Supplementary Note: Sequence variants of a nanobody modelled against a Lachnospiraceae lysozyme

The surface considered here sets a mixed chemical problem. Its centre is a helical face where greasy side chains lie beside asparagines, so a binder must fill a hydrophobic surface without leaving the polar groups unsatisfied. Around that centre sit acidic and basic side chains in close alternation, so a charge that suits one neighbour may repel the next. The target is a lysozyme from Lachnospiraceae, possibly one domain of a longer protein, and the binder is a nanobody (VHH) of 126 residues. No assay stands behind this note: the structures are computed, every effect on binding is a model's prediction, and whether any of these designs really binds is unknown.

Target sequence: MIDVRRAVIKLDGFAEDDAEDIRRCLMTLYSVRVGEQPLDRDFGIDNSFLDRPVNIAKNLFALEVIEKTKKYEKRAEVDKVEYEFQKTGQMIPIIYLKKRGDEA

Starting nanobody, the first reference: QVQLVESGGGLVQAGGSLRLSCAASGNIGKNNVRGWYRQTPGSQRELVATILPLANGKAGNTNYVDSVKGRFTISGDNAKNTVYLQMSSLKPEDTAVYYCNLMFIDPDTGRILEYWGQGTQVTVSS

Co-folded model of the target and the binder:
């Protein structure tokens, strides 16, 4: 049970103004479910695979976050995704991002 | 058509080491999740270690089951499309068939594609 709404975003190597803007964009991207934006149905996170066993769901969520960040936030690159387990049985994702390397 | 080829299994005494390899062929996308699982008779297949390579080809996040932390290391060689499991301080309870796993998102359909190797036996004797 990955609690995307409580995701923690850790940015490294960004100027403060850029970091705040990027964090805001990523919070929106990660909180919207795919298909919920009528003007862009790919925007957001596809949660359909998160009902798989937890060890597989963690890998698939991380892969989804990497692909959507690549598509929708060009200034940032996912470095790693970690999870903090809660007493409720939920996992809070911790998403580490760094400045995207040279990219077209 | 993706194929996974495992190698490196065998018989080893307790306290010894083995290095498993899993080479992938075919179109596996730039972002993929690789992993090692193991299965003993009468049990379900369990995760051992997983690695999430980043889009730029660098090694990404790694995860281990608690029973192997500090003893096993998963790593990758993106130039060879190969992942490794370095197993050290082996114990008889590590005896199992080890399977490599690959998952990636099909860019055409958006669906997750999952592939398994045929498995390699690791036997740790006391």
């Amino acid at each position: 049970m990955i609690d995307v709404r409580r995701a923690v975003i850790k940015l490294d190597g960004f100027a403060e103004d850029d970091a705040e803007d990027i964090r805001r964009c990523l919070m929106t991207l990660y909180s919207v479910r795919v298909g919920e934006q009528p003007l862009d149905r790919d925007f957001g996170i596809d949660n359909s695979f998160l009902d798989r066993p937890v060890n597989i769901a963690k890998n698939l969520f991380a892969l989804e976050v990497i692909e959507k960040t690549k598509k929708y936030e060009k200034r940032a690159e996912v470095d790693k995704v970690e999870y903090e387990f809660q007493k409720t049985g939920q996992m809070i994702p911790i998403i580490y991002l760094k400045k995207r390397g040279d990219e077209a | 058509q993706v194929q996974l080829v495992e190698s490196g299994g065998g018989l080893v005494q307790a306290g010894g080491s083995l290095r498993l390899s899993c080479a992938a062929s075919g179109n596996i996308g730039k972002n993929n999740v690789r992993g090692w699982y193991r299965q003993t008779p009468g049990s379900q297949r369990e995760l051992v270690a997983t690695i999430l390579p980043l889009a730029n080809g660098k090694a990404g996040n790694t995860n281990y089951v608690d029973s192997v932390k500090g003893r096993f290391t998963i790593s990758g060689d993106n130039a060879k499309n190969t992942v490794y499991l370095q197993m050290s301080s082996l114990k008889p309870e590590d005896t199992a068939v080890y399977y490599c796993n690959l998952m990636f998102i099909d860019p055409d359909t958006g669906r997750i594609l999952e592939y398994w190797g045929q498995g390699t036996q690791v036997t740790v004797s006391s």

Numbering is sequential along each chain and does not follow an antibody scheme. On the target, the greasy helical residues include Ile56, Leu60, Ala62, Leu63 and Ile66, with Asn55 and Asn59 among them. Glu64, Glu67, Lys68 and Lys71 add charge to the helices, while Arg52, Asp42, Asp46 and Phe49 lie in loops and Asp79 in a strand. Each variant below is compared with the reference, meaning the best design up to that point.

1. The first variant carries L52V, in CDR2 of the nanobody. The mutation is predicted to be damaging, and the reference stays as it is. In the reference, binder Leu52 lies against Ala62 and Ile66 on the target helix. Val52 has no reliably modelled placement, so its contacts cannot be read. Valine is just as greasy but shorter, and the likely cost is poorer filling of this hydrophobic surface.

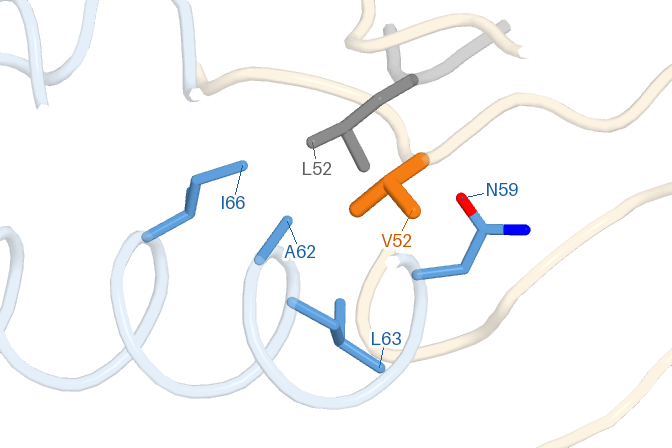
Close-up of L52V, with the old side chain in gray, the new one in orange and target residues Asn59, Ala62, Leu63 and Ile66 in blue. Each close-up shows one of several predicted models, with close polar atoms joined by dashes; only those that persist from model to model count as bonds in the text.

2. The second variant carries T50P, also in CDR2. Computed binding goes down sharply, and the starting design remains the reference. Binder Thr50 forms a side-chain hydrogen bond to target Asn59, one of the polar residues within the greasy face. Proline has no hydroxyl group and cannot replace that bond through its side chain, which probably contributes to the loss. The model does not settle on a trustworthy position for the variant.

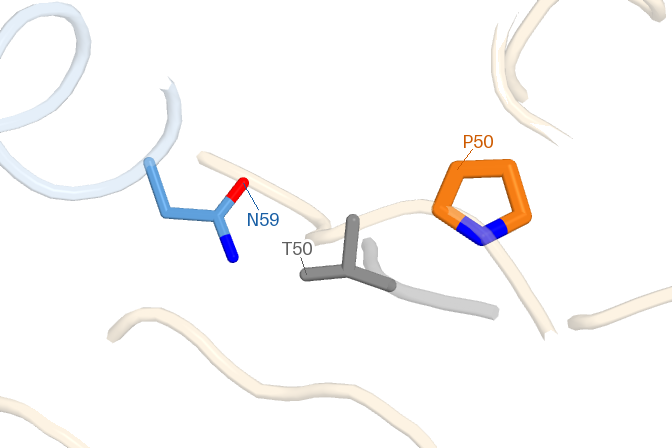
Close-up of T50P, laid onto the earlier design's pose, with target residue Asn59.

3. The third variant carries M103V, in CDR3. It is predicted to bind far worse, so the mutation is not kept. Met103 of the nanobody rests on target residues Ile56 and Leu60, in the hydrophobic part of the site. Valine keeps the greasy character but is much shorter, and it may not reach these residues as well. That remains an inference, because the variant's own pose is too uncertain to show what Val103 touches.

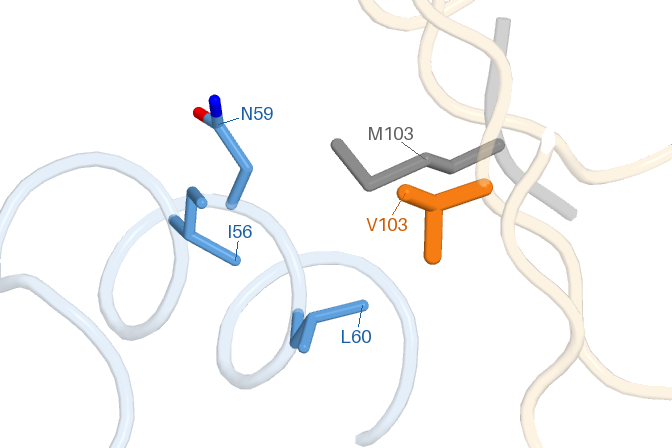
Close-up of M103V, with target residues Ile56, Asn59 and Leu60.

4. The fourth variant returns to CDR2 with L52I. The modelled interaction gets weaker, and Leu52 stays in the reference. Here the new contacts are visible, and they look generous: Ile52 packs against Asn59, Ala62, Leu63 and Ile66, whereas Leu52 touches only Ala62 and Ile66. The contacts therefore do not explain the result. Leucine and isoleucine are equal in size and both greasy, so side-chain shape may matter here as well as hydrophobicity.

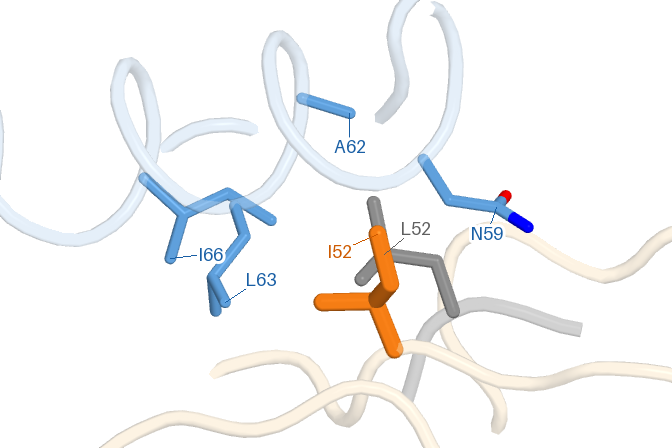
Close-up of L52I, with target residues Asn59, Ala62, Leu63 and Ile66.

5. The fifth variant carries E114Y, near the end of CDR3. The mutation is expected to reduce affinity by a large margin, and the reference is unchanged. Glu114 of the binder forms a salt bridge with target Arg52. Tyrosine is bulky, aromatic and uncharged, so it cannot make that ionic pair, and this is the likeliest reason for the drop. No dependable placement emerges for Tyr114, which leaves any substitute contacts unknown.

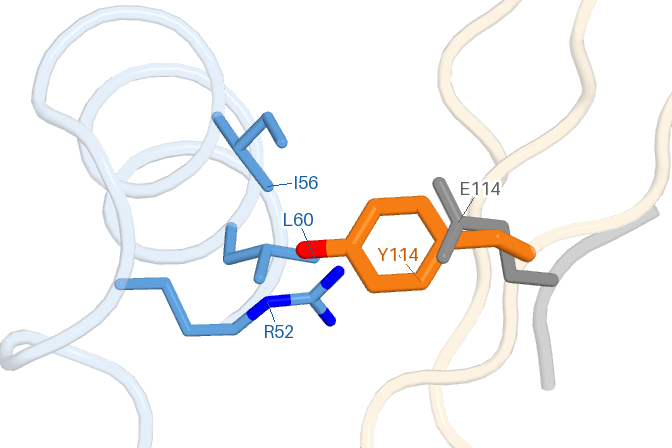
Close-up of E114Y, laid onto the earlier design's pose, with target residues Arg52, Ile56 and Leu60.

6. The sixth variant carries L52Y, a third replacement at this CDR2 position. It is predicted to be strongly damaging, and Leu52 is retained. The reference side chain packs on Ala62 and Ile66 of the target. Tyrosine is larger, and its hydroxyl group brings polarity to a greasy patch, so size, polarity or both may be at fault. The model gives no firm position for the variant, and the contacts cannot separate these possibilities.

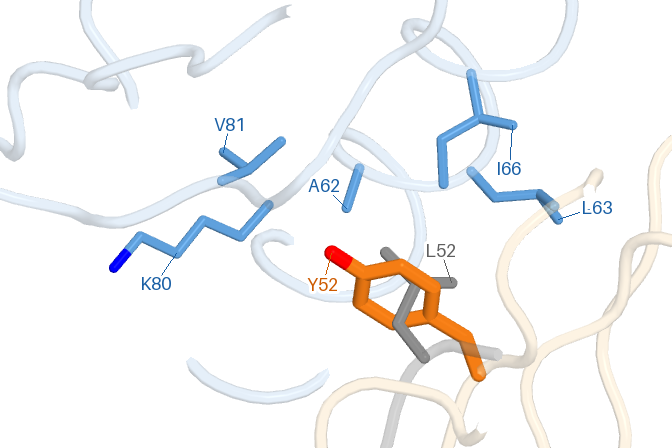
Close-up of L52Y, with target residues Ala62, Leu63, Ile66, Lys80 and Val81.

7. The seventh variant carries P107Q, in CDR3. It is predicted to bind better than the starting design and becomes the new reference. Pro107 has no steady contact with the target, and Gln107 comes only marginally near Asp42 and Lys71. The visible gains lie elsewhere: the backbone of binder Asn61 now hydrogen-bonds to Asn59, and that of Gly110 to Asp42 and Lys68. Losing proline's rigid ring may let the loop settle differently, although the contacts do not prove it.

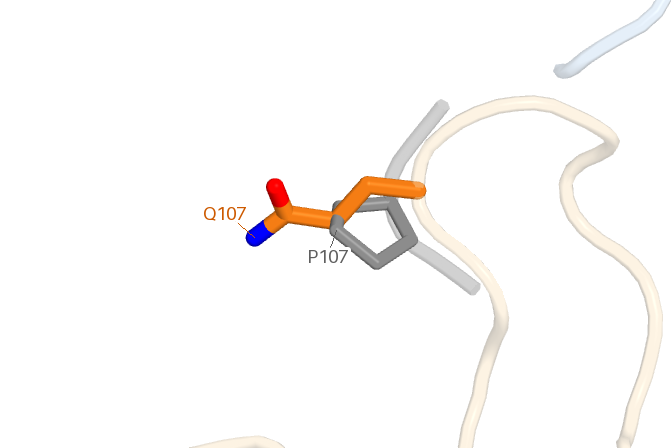
Close-up of P107Q, with the old binder laid onto the new pose and no target residue close enough to be drawn.

8. The eighth variant adds L54R, in CDR2, to the reference containing Gln107. The mutation is predicted to be advantageous, and Arg54 is carried forward. Leu54 of the nanobody packs on target Ile66. Arg54 keeps that contact and adds a side-chain hydrogen bond to the backbone of Asp79, on a neighbouring strand. Arginine pairs a long, partly greasy chain with a polar, positively charged end, which plausibly suits a spot where a hydrophobic residue lies near an acidic one.

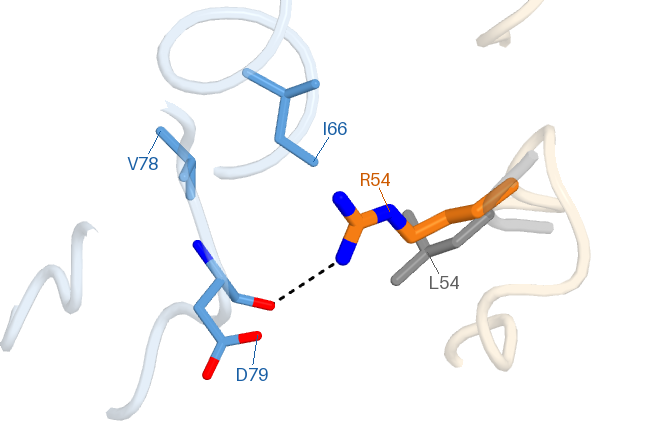
Close-up of L54R, with target residues Ile66, Val78 and Asp79.

9. The ninth variant adds I51T, again in CDR2. Computed binding goes up, and the reference now contains Gln107, Arg54 and Thr51. The contacts give little reason for this. Both Ile51 and Thr51 only graze target Asn59, and a backbone hydrogen bond from binder Tyr64 to Asn55 even disappears. Threonine is smaller and more polar than isoleucine, but how that helps is not evident from the modelled interface.

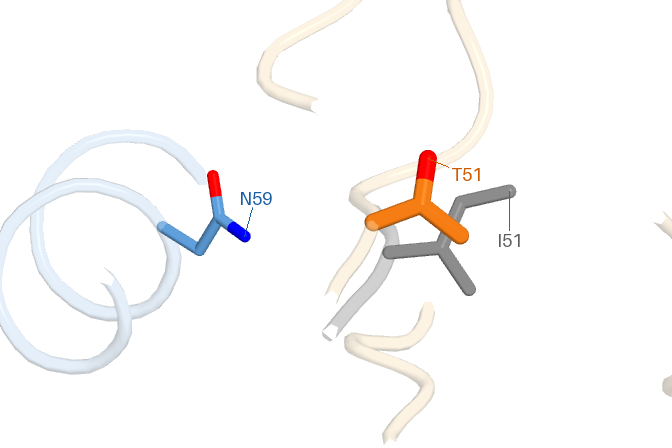
Close-up of I51T, with target residue Asn59.

10. The tenth variant carries I112R, in CDR3. The modelled interaction gets weaker, and Ile112 remains. In the reference this residue packs on Asp46, Phe49, Leu60 and Glu64, while its backbone hydrogen-bonds to Asp46. Arg112 keeps the Leu60 contact and gains a hydrogen bond to Ser48 and a salt bridge with Glu64. It gives up the backbone bond and the packing on Phe49, and contacts from binder Asn31 and Arg111 also vanish. The new polar bonds apparently do not repay the lost hydrophobic contact.

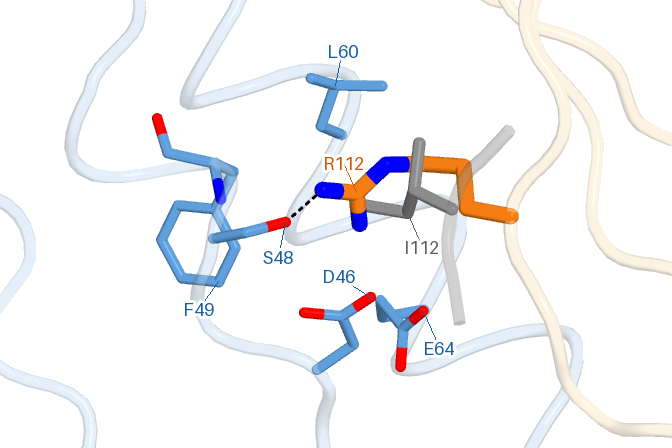
Close-up of I112R, with target residues Asp46, Ser48, Phe49, Leu60 and Glu64.

11. The eleventh variant carries N56D, in CDR2. The mutation is predicted to be tolerated, with no clear change in either direction, and the reference keeps Asn56. That side chain makes only a marginal approach to target Val78. Asp56 instead lies near Glu77, another negative charge, which would ordinarily be unfavourable. The neutral outcome suggests that this position is too peripheral for the repulsion to count for much.

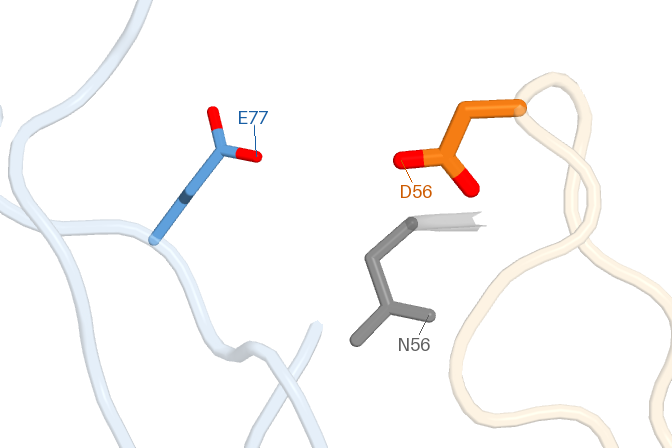
Close-up of N56D, with the old binder laid onto the new pose and target residue Glu77.

12. The twelfth variant carries G110E, in CDR3. It is predicted to bind worse, and Gly110 stays. The glycine contributes a backbone hydrogen bond to target Lys68. Glu110 replaces it with salt bridges to Lys68 and Lys71 and packs on Asp42, yet it also brings its negative charge close to Asp42 and Glu64. Repulsion from these two acids may outweigh the attraction to the lysines.

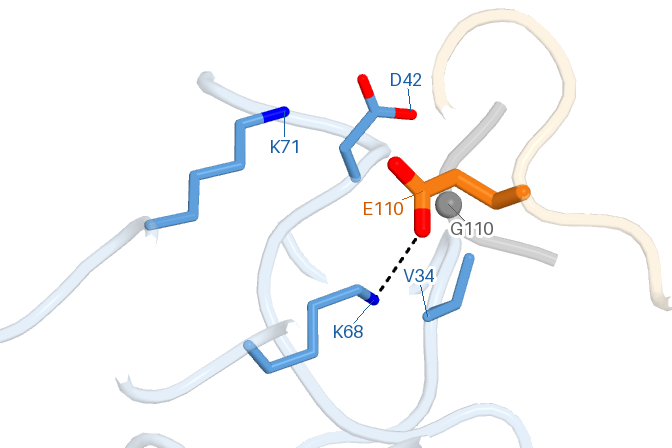
Close-up of G110E, with target residues Val34, Asp42, Lys68 and Lys71.

13. The thirteenth variant carries E114Q, in CDR3. Computed binding falls steeply, and Glu114 is kept. Glutamine is close to glutamate in size but has no charge, so this is a finer test than tyrosine at the same position. The salt bridge with target Arg52 is gone, and Gln114 finds no steady contact. Binder Arg111 and Ile112 also lose their packing on Asp46. The missing negative charge is the simplest explanation, and it fits both replacements.

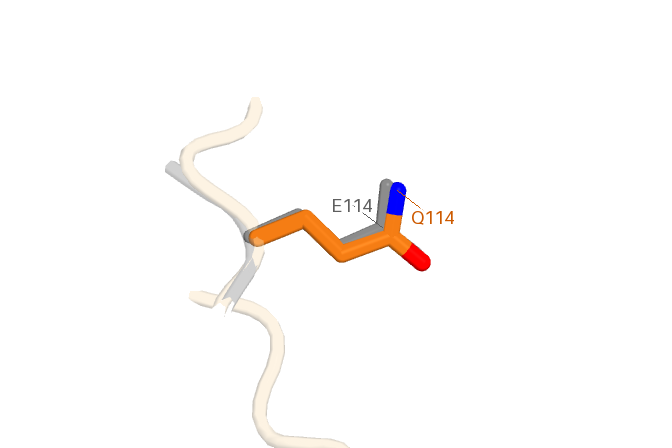
Close-up of E114Q, with the old binder laid onto the new pose and no target residue close enough to be drawn.

14. The fourteenth variant carries G110P, in CDR3. Predicted affinity is essentially unchanged, so the reference is not replaced. Pro110 loses the backbone hydrogen bond to target Lys68 and makes no steady contact itself. Around it, binder Arg111 gains salt bridges with Asp46 and Glu64, and Ile105 packs on Phe49 but leaves Glu67. Asn31 loses both its hydrogen bond to Glu67 and its packing there. These gains and losses may roughly cancel.

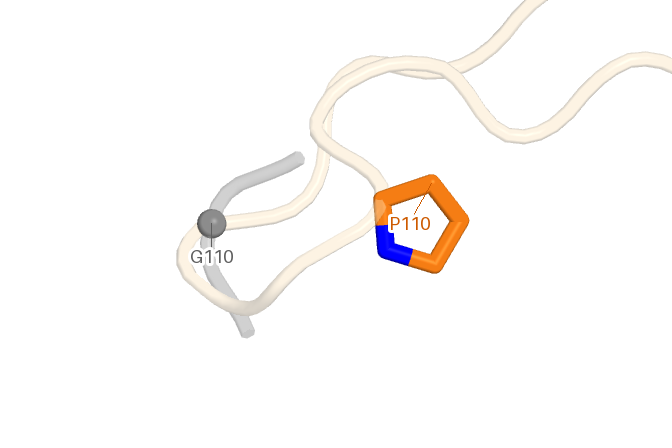
Close-up of G110P, with the old binder laid onto the new pose and no target residue close enough to be drawn.

15. The fifteenth variant carries K58D, in CDR2. The model sees no meaningful difference from the reference, which keeps Lys58. Lys58 has only a slight contact with target Asp79, and Asp58 has none that lasts. Nearby, Arg54 forms a salt bridge with Asp79, Leu52 packs on Ile66 and Ala55 on Glu77. Against this, Asn31 and Ile105 both lose their contacts with Glu67. As with G110P, offsetting changes could account for the even result.

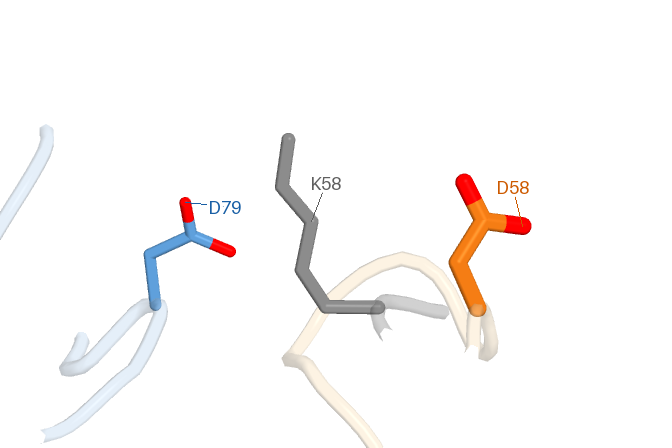
Close-up of K58D, with target residue Asp79.

16. The sixteenth variant repeats L52Y, now in the reference containing Gln107, Arg54 and Thr51. It is again predicted to be severely damaging, and Leu52 stays. In this reference, Leu52 packs on Asn59, Ala62 and Leu63, a somewhat different set from the starting design's. Tyr52 once more lacks a credible placement. The three mutations carried forward do not make room for a large aromatic side chain, as far as the model can tell.

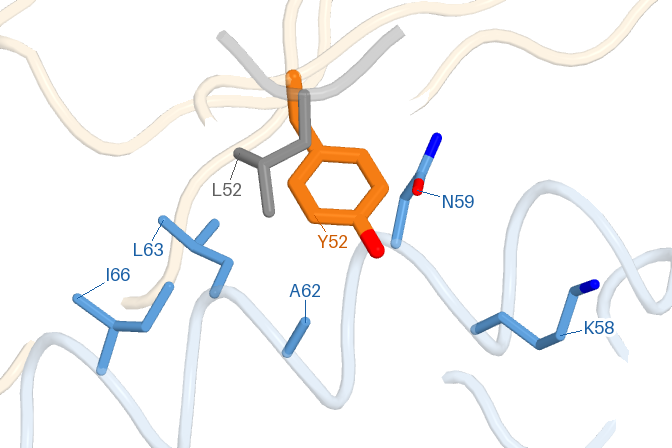
Close-up of L52Y, laid onto the earlier design's pose, with target residues Lys58, Asn59, Ala62, Leu63 and Ile66.

17. The seventeenth variant carries L52N. Its modelled interaction is far weaker, and the reference is unchanged. Asparagine is shorter than leucine and strongly polar. Although target Asn59 is nearby, Ala62 and Leu63 offer a polar side chain little, so the loss of greasy contact is the probable cost. No well-defined pose shows where Asn52 would go.

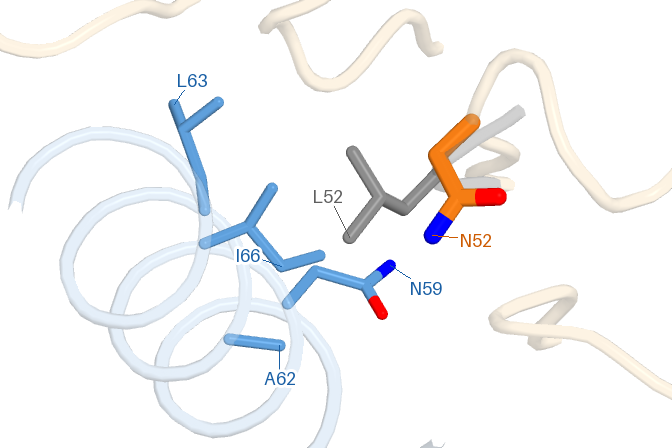
Close-up of L52N, laid onto the earlier design's pose, with target residues Asn59, Ala62, Leu63 and Ile66.

18. The eighteenth variant carries L52S. A large loss of affinity is expected, and Leu52 is kept. Serine is small and polar, so it can cover little of the surface that Leu52 shares with Asn59, Ala62 and Leu63. The position of the variant is again unresolved, but the lack of greasy bulk is a reasonable explanation.

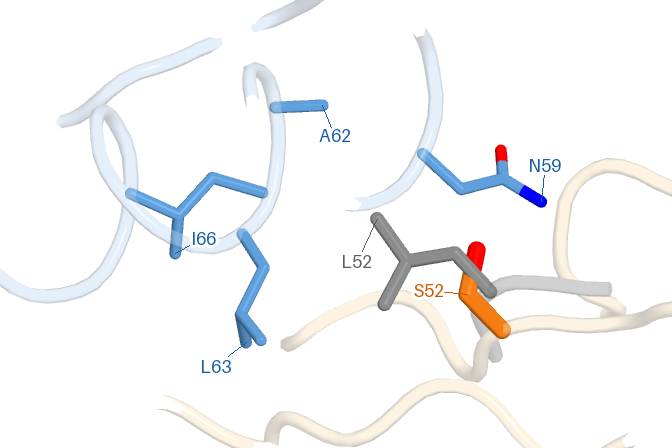
Close-up of L52S, laid onto the earlier design's pose, with target residues Asn59, Ala62, Leu63 and Ile66.

The best design overall is the reference established by the ninth variant, which combines P107Q, L54R and I51T. It is predicted to bind far better than the starting nanobody, though the model is only moderately confident in its interface.

Final nanobody: QVQLVESGGGLVQAGGSLRLSCAASGNIGKNNVRGWYRQTPGSQRELVATTLPRANGKAGNTNYVDSVKGRFTISGDNAKNTVYLQMSSLKPEDTAVYYCNLMFIDQDTGRILEYWGQGTQVTVSS

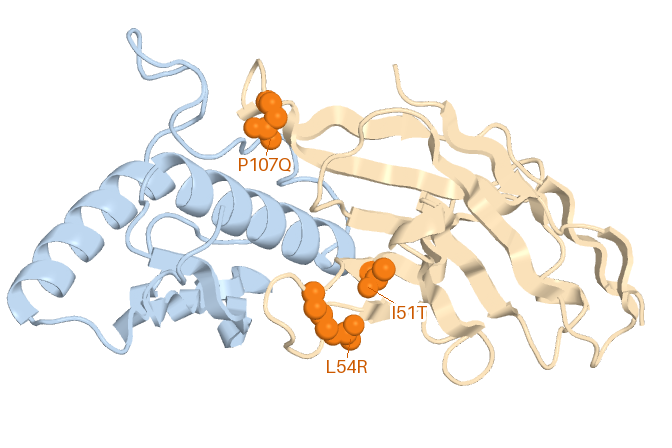
The whole final complex, with the target in pale blue, the binder in pale orange and the side chains that differ from the start as orange spheres.

Taken together, the predictions favor a binder with a greasy core of well-fitted side chains. Position 52 is the most thoroughly tested. Leucine is preferred there against the helix around Ala62, and valine, isoleucine, tyrosine, asparagine and serine all score as worse, so neither greasiness nor size alone is enough. Methionine at 103, over Ile56 and Leu60, and isoleucine at 112, by Phe49 and Leu60, also appear to carry the interface, though each rests on a single replacement. Val33 and Ile105 add further greasy contacts but are never varied.

Polar groups are favored where they have a definite partner. Thr50 meets Asn59, and proline is a poor substitute. Glu114 faces Arg52, and because both tyrosine and glutamine are predicted to cost a great deal, a negative charge seems to be needed there. At position 54, a long basic side chain that can lie on Ile66 and reach Asp79 is preferred to leucine. Gln107 and Thr51 are also favored, but their own contacts do not show why.

The rim looks more forgiving. Aspartate is tolerated at 56 and 58, and proline at 110, where glutamate is not. The predictions advise against shortening or adding polarity to the central greasy side chains, removing the charge opposite Arg52, and placing an acid at 110 near Asp42 and Glu64. They also caution that a new salt bridge need not be a gain: both I112R and G110E form one, and both are predicted to bind worse.